An arginine on one of the target's helices stood out at this site, reached by both interface helices of the starting minibinder. The target was a VapC family toxin from a type II toxin-antitoxin system of Longimicrobium sp. All structures and binding outcomes here were computed, with no affinity measurements behind them.

Target sequence: MFDTSALVKLYVVEPDSTTVRDMLRGAVAASASTQVIVCDFALPETVAALKQIVRSRTAARRGFSPAAFRRAVPQVWDDLTNGTPLLVVPASDYVHSAARIVEHHELRAPDAVHVATALGVERPVIFVSGDVEQCKVARAEGLEVIELAA

Starting binder: MSREERRAARQEEYDARLEELAEKAIELKRKMGAYAYDALHDLIQAEDPDEFEAKWGADFEGL

Predicted starting complex, target first:
């Protein structure tokens, strides 16, 4: 399962962008039993993250222009609404679990939804994230974690 | 027209061409499978559509 920080790496040049694309390529090449799971709330979060990157224009993100943002946004929408190769699951199914996570851990409510989603899906999943706090909480909840560089 | 104005006009034309390719790339994603995301990543970052098409243009044929 990808959180928003992992998903963003599909659309921008960041550390581990190649790693994330390789994971997605492996899922596309495999049968339908190997899919990348994302929460549907990742749609507004990813758009917001890309907009912040355009505004910040840091040296590490130089080259992500307003034009690149306009090209990326339709791709984010397509990836999160057409369900291939991503398996998109509704955040509403995991709200109660997310509330319990926030009760027991130092984690923001949107971030807890991603961890809760990974715990609640009916198949074993690996939690993939560049967010140190989500990775820490996911490990504490018993998830296998791949922590990406920020 | 100044050099700066000519460069800006060319970049606007390039961006328009890249946006047209981005619209087609959604359909390409459904046809290419595993490699579509490498092309999409390059397209999002592209500044020159001629360079993009030199690398990926064959994959857009038949759209």
């Amino acid at each position: 399962m990808f959180d928003t920080s992992a998903l963003v790496k599909l659309y921008v040049v960041e550390p581990d962008s190649t790693t994330v694309r390789d994971m997605l390529r492996g899922a596309v090449a495999a049968s339908a039993s190997t899919q990348v799971i994302v929460c549907d709330f990742a749609l507004p979060e990813t758009v917001a993250a890309l907009k912040q990157i355009v505004r910040s224009r840091t040296a590490a993100r130089r080259g992500f222009s307003p034009a690149a943002f306009r090209r990326a946004v339709p791709q984010v929408w397509d990836d999160l609404t057409n369900g291939t190769p991503l398996l998109v699951v509704p955040a509403s199914d995991y709200v109660h679990s997310a509330a319990r996570i926030v009760e027991h851990h130092e984690l923001r409510a949107p971030d807890a939804v991603h961890v809760a989603t990974a715990l609640g899906v009916e198949r074993p999943v690996i939690f993939v994230s560049g967010d140190v706090e989500q990775c820490k909480v996911a490990r504490a909840e018993g998830l296998e974690v791949i922590e990406l560089a920020a | 027209m100044s050099r700066e104005e000519r460069r800006a006009a060319r970049q606007e034309e390039y961006d328009a061409r890249l946006e047209e390719l981005a619209e087609k790339a959604i359909e390409l994603k459904r046809k290419m499978g595993a490699y579509a995301y490498d092309a999409l990543h390059d397209l999002i970052q592209a500044e020159d559509p001629d360079e993009f098409e030199a690398k990926w243009g064959a994959d857009f044929e038949g759209l």

That arginine was R71. From the binder's first helix, D15 formed a salt bridge with it, while L18, E19 and A22 lay against it. Further along, binder K29 and R30 met the acidic target pair D78 and D79. The binder's second helix ran from target R21, L24 and R25 toward Y11, F64, A68 and A72, and its end offered backbone hydrogen bonds to R71.

Each round made one swap in the template, the best binder up to that point, and was judged against it.

## Round 1: A25->K

With A25->K, predicted affinity fell. The alanine, in the first helix, had only grazed target Q75, and the lysine variant could not be placed reliably. A new positive charge one turn from the binder's own K29 may have been unwelcome. The starting design remained the template.

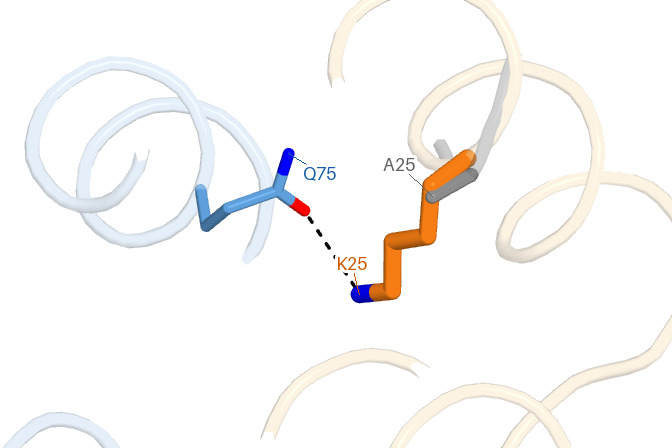
A25->K beside target Q75, with the old side chain in gray, the new one in orange and target residues in blue. Throughout, dashed lines are the polar contacts of just the one model drawn; some don't hold up in repeat predictions, and the text doesn't count them.

## Round 2: D15->N

D15->N left predicted affinity about the same. The salt bridge to target R71 gave way to faint contact with A67 and R71, and binder H41 stopped packing against target V12. The charge at position 15 therefore seemed dispensable in this design, though the swap was not kept.

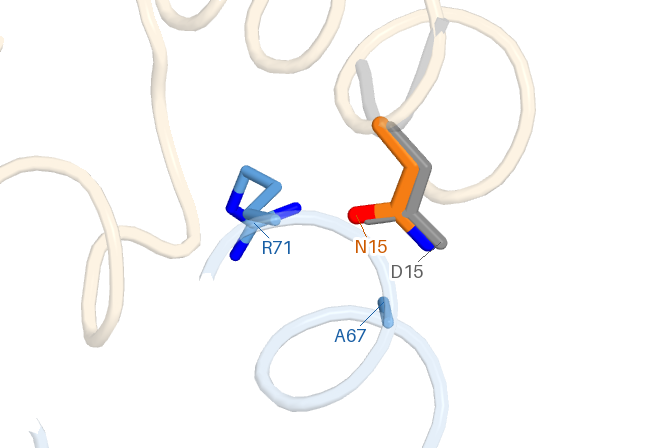
D15->N with target A67 and R71.

## Round 3: L43->F

L43->F made a better predicted binder. Near the end of the second helix, leucine had held target R71 through a backbone hydrogen bond. Phenylalanine kept that bond and also lay against the arginine, plausibly because an aromatic face suits its flat, charged end.

Elsewhere, binder D15, E19 and L40 gained packing against target A67, R70 and Y11, respectively. Binder A22 lost its backbone hydrogen bond to target Q75, and H41 lost its hold on target V12. F43 joined the template.

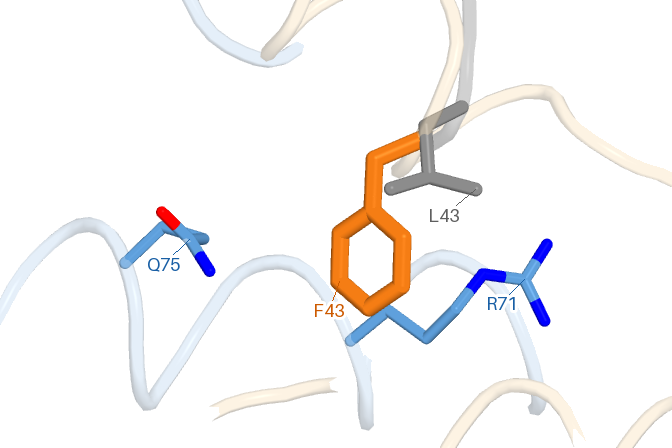
L43->F with target R71 and Q75.

## Round 4: R30->S

The modelled interaction became much weaker with R30->S. Arginine had reached from the first helix to form a salt bridge with target D78. Serine is short and neutral, so losing that pairing was the likely cause, although the variant had no dependable pose to inspect.

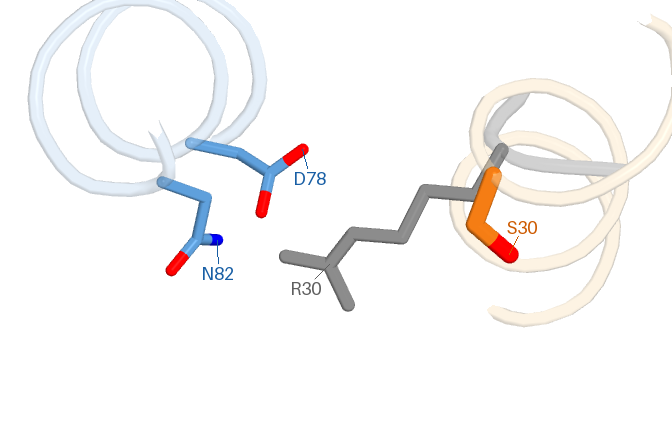
R30->S with target D78 and N82.

## Round 5: L18->W

L18->W was predicted to bind more weakly. Leucine had rested against target R71 from the first helix, and with tryptophan the placement became uncertain. The large, rigid ring may have fitted poorly beside an arginine already surrounded by binder residues.

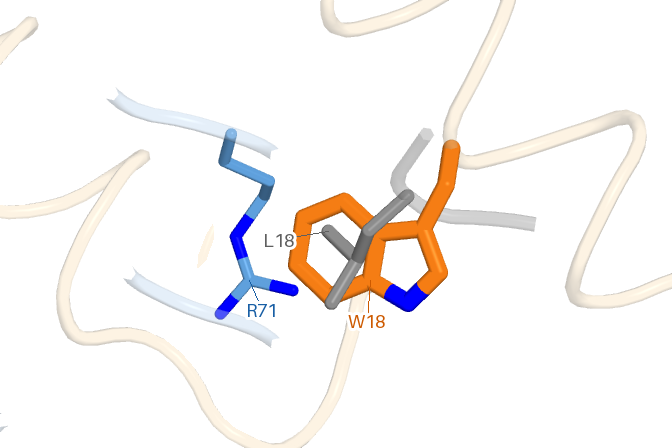
L18->W next to target R71.

## Round 6: A25->H

Predicted affinity dropped with A25->H. Alanine's light touch on target Q75 was replaced by no contact that could be trusted, as the complex was poorly defined. Together with the lysine result, this suggested that polar side chains sat badly here.

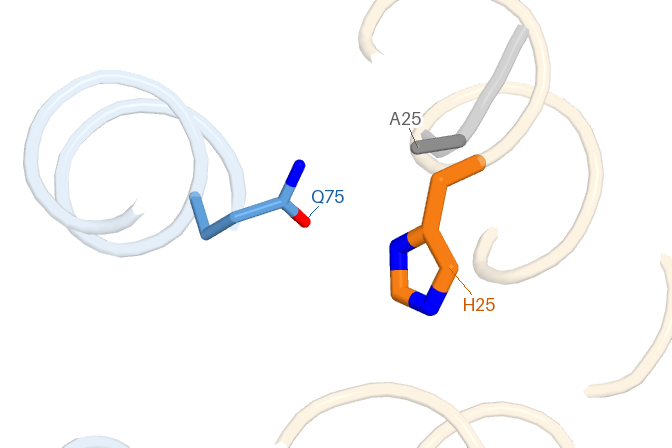
A25->H next to target Q75.

## Round 7: Y35->H

Y35->H made no appreciable difference to predicted binding. In the template, this tyrosine at the start of the second helix only brushed target R25, and histidine did likewise. The position appeared to contribute little with either ring, and tyrosine stayed.

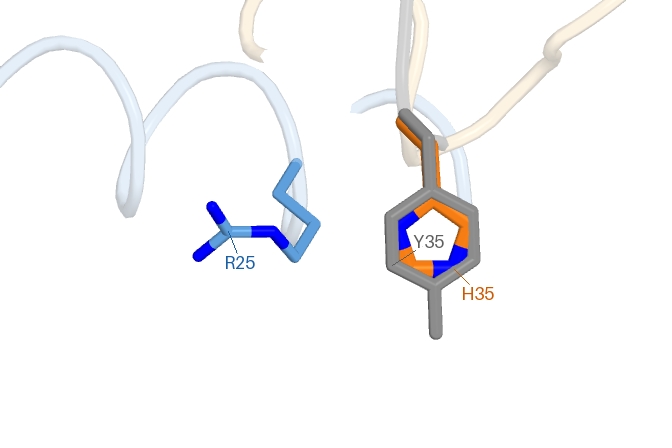
Y35->H with target R25.

## Round 8: G33->F

G33->F gave a far poorer predicted binder. The glycine sat in the turn between the first two helices, just within reach of target V28, and the variant found no convincing pose. Glycine permits backbone angles that other residues resist, so phenylalanine may have strained the turn or simply crowded the target.

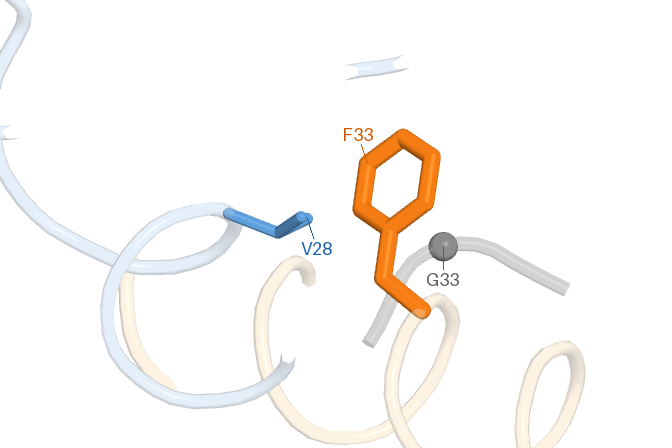
G33->F near target V28.

## Round 9: E19->W

Predicted affinity fell sharply with E19->W. The first-helix glutamate had both packed against target R70 and formed a salt bridge with it. Tryptophan removed the complementary charge and added bulk, either of which could explain the loss of a well-defined complex.

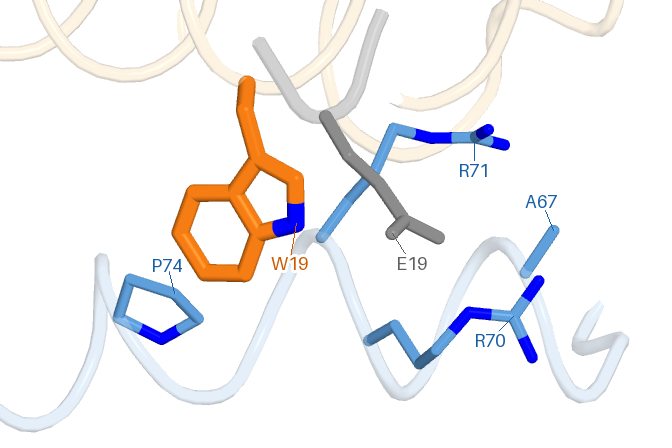
E19->W with target A67, R70, R71 and P74.

## Round 10: A46->R

A46->R was predicted to bind much more weakly. In the loop after the second helix, the alanine's backbone had hydrogen-bonded to target R71. No reliable arrangement emerged for the variant, perhaps because a long, positive side chain crowded and repelled that arginine.

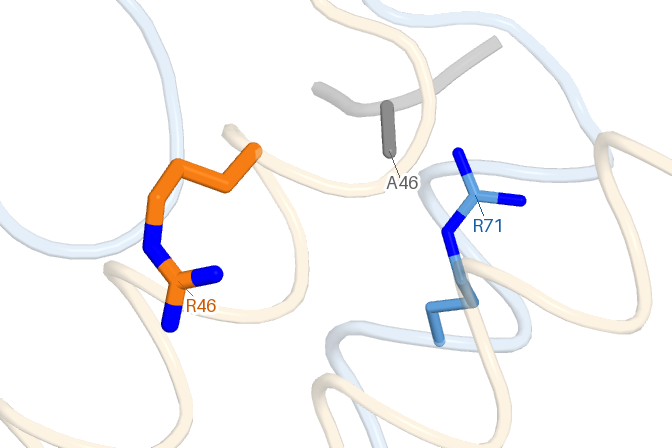
A46->R laid onto the template's pose, with target R71.

## Round 11: I44->S

With I44->S, the modelled interaction weakened greatly. Isoleucine had nestled against target Y11, A68 and A72 while its backbone bonded to R71. A small, polar serine would leave that hydrophobic patch unfilled, which probably explains why the variant did not settle convincingly on the target.

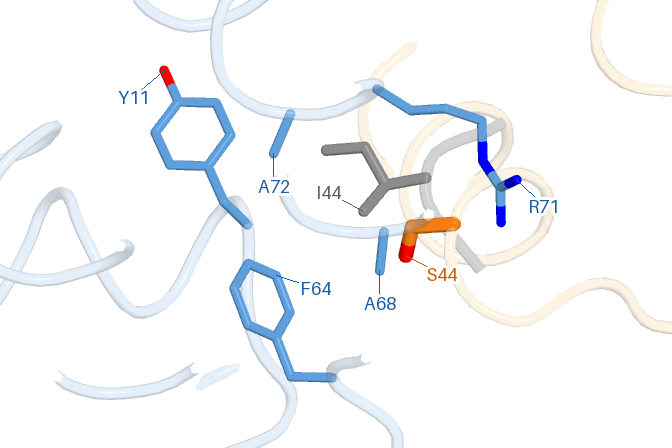
I44->S with target Y11, F64, A68, R71 and A72.

## Round 12: L18->D

L18->D lowered predicted affinity steeply. Leucine's packing against target R71 was not replaced by any credible salt bridge, since the pose itself became doubtful. With tryptophan also unfavorable, the position seemed to need a medium-sized hydrophobic side chain more than an opposite charge.

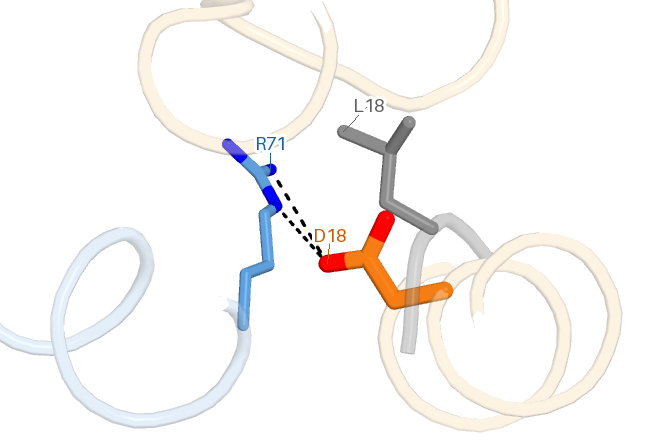
L18->D beside target R71.

## Round 13: D15->Y

D15->Y was a much poorer predicted binder. Aspartate had packed against target A67 and paired with R71, whereas the tyrosine variant had no secure placement. Because neutral asparagine had been tolerated earlier, the ring's bulk was a likelier cause than the missing charge.

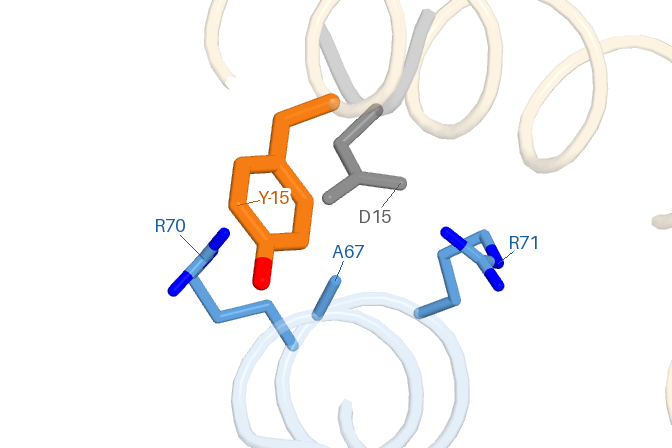
D15->Y laid onto the template's pose, with target A67, R70 and R71.

## Round 14: E53->L

Predicted affinity rose with E53->L. This position lay in the binder's third helix, and neither residue made lasting contact with the target, so the contacts did not explain the gain. An effect on the binder's own fold or overall charge was possible. L53 was carried forward alongside F43.

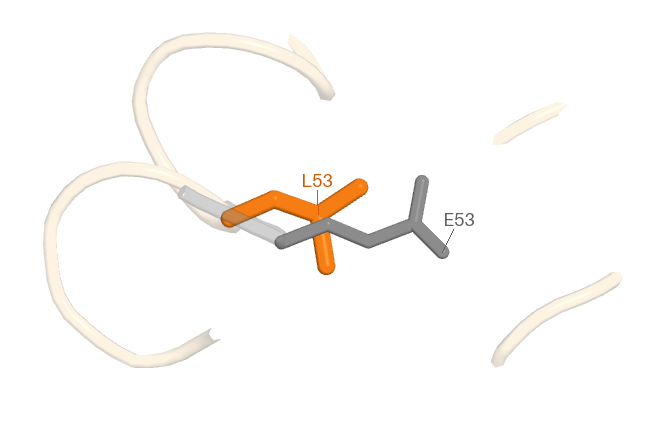
E53->L, with no target residue close enough to be drawn.

## Round 15: R30->Q

R30->Q weakened the modelled interaction. Glutamine stayed marginally in touch with target D78 but could not reproduce arginine's salt bridge. The penalty was milder than serine's had been on an earlier template, and both results pointed to a need for positive charge with enough reach.

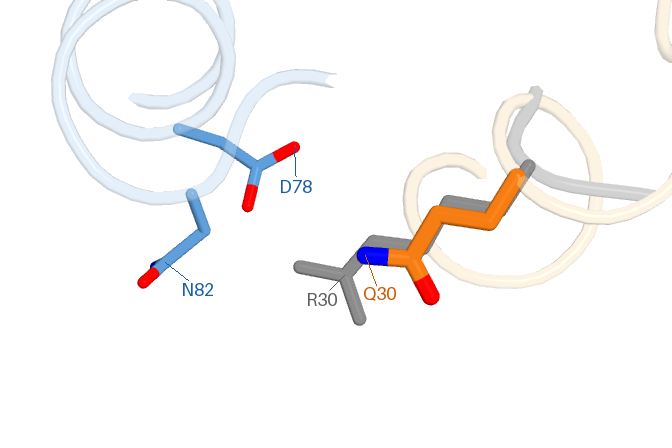
R30->Q with target D78 and N82.

## Round 16: A25->M

A25->M was predicted to bind far more tightly. Methionine packed against target Q75, which alanine had scarcely reached. Binder A22 also regained its backbone hydrogen bond to Q75, while E19 and A34 gained packing against target R71 and L24, respectively.

The poorer predictions for lysine and histidine were thus unlikely to reflect size alone. A flexible, nonpolar chain could apparently fill the space without burying a charge or a polar ring. M25 entered the template.

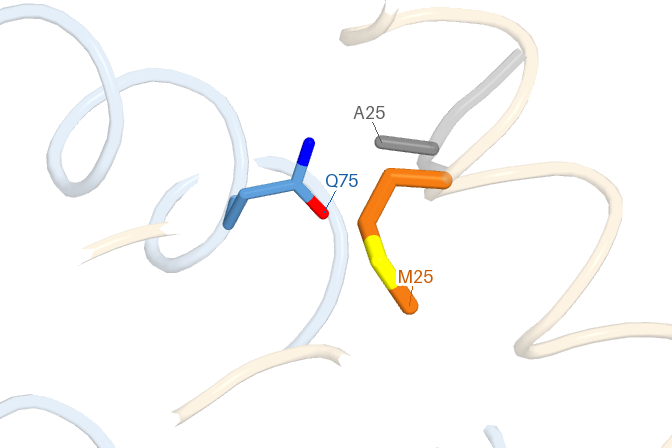
A25->M with target Q75.

## Round 17: K29->N

K29->N caused a large fall in predicted affinity. Lysine had formed salt bridges with target D78 and D79 and hydrogen-bonded to both the side chain and backbone of Q75. The shorter, neutral asparagine merely skimmed Q75 and D79.

Binder A22 and M25 also lost their contacts with target Q75, and A34 its packing against target L24, although I26 picked up target P74. Lysine appeared to anchor this whole end of the first helix.

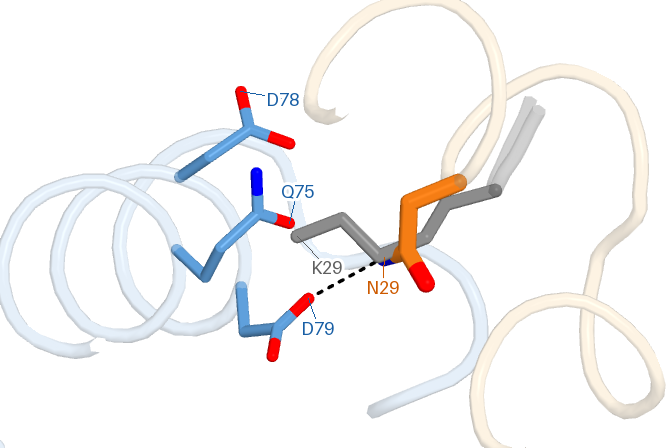
K29->N with target Q75, D78 and D79.

## Round 18: Q45->N

The modelled interaction got stronger with Q45->N. At the end of the second helix, both amides hydrogen-bonded to the backbone of target Y11 and packed against V13. The new contact was between binder H41 and target Y11. The shorter side chain may have let the helix sit more snugly, though the contacts gave only that clue. N45 was retained.

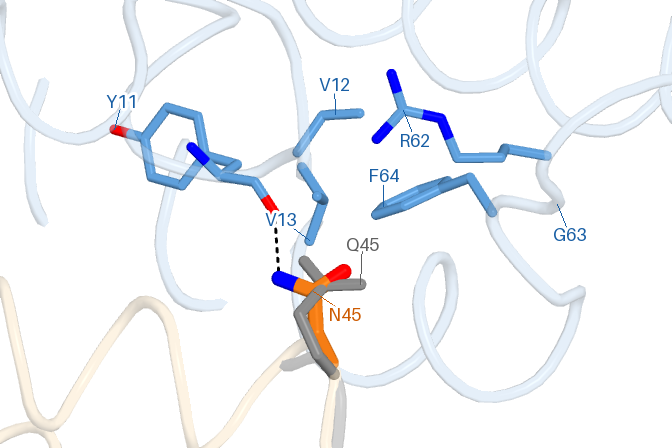
Q45->N with target Y11, V12, V13, R62, G63 and F64.

## Round 19: Y37->K

Y37->K produced a far poorer predicted binder. From the second helix, tyrosine had packed among target L10, R21, L24, D79 and P85 and hydrogen-bonded to D79. The lysine variant had no trustworthy pose. Its charge might have suited D79, but its narrow chain probably could not replace the ring's broad packing.

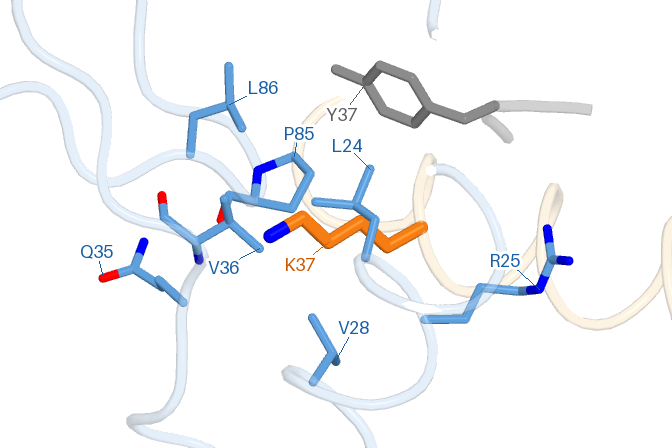
Y37->K laid onto the template's pose, with target L24, R25, V28, Q35, V36, P85 and L86.

## What the target wanted

The best design carried A25->M + L43->F + Q45->N + E53->L. It was predicted to bind far more tightly than the starting binder, with a confidently modelled interface.

Final binder: MSREERRAARQEEYDARLEELAEKMIELKRKMGAYAYDALHDFINAEDPDEFLAKWGADFEGL

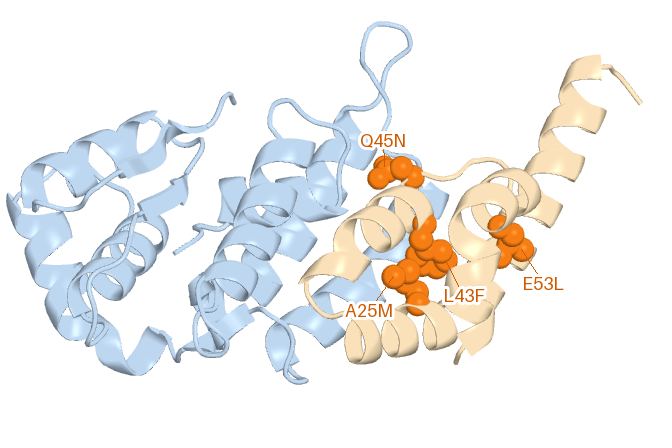
The final complex, with the target in pale blue, the binder in pale orange and the side chains that differ from the start as orange spheres.

Around target R71, the predictions favored a medium-sized hydrophobe at binder position 18, phenylalanine at 43 and small residues at 15 and 46, with glutamate at 19 facing target R70. Toward target Q75, D78 and D79, they favored methionine at binder position 25 and long, positive side chains at 29 and 30.

Along the second helix, the modelled interface rested on binder Y37 between target L24 and D79, and on I44 in the patch formed by target Y11, F64, A68 and A72. Asparagine was preferred to glutamine at binder position 45. Binder D38 paired with target R21 and R25, and H41 lay against target Y11 to V13 and R21, but neither was varied. Position 35 accepted either ring tried, and leucine at 53 helped the prediction for no visible reason.

The predictions argued against large rings at binder positions 15, 18, 19 and 33, lysine or histidine at 25, and arginine at 46. They also disfavored removing the positive charge at 29 or 30, or trading the packing side chains at 18, 37 and 44 for polar or charged ones, even where an opposite charge lay nearby on the target.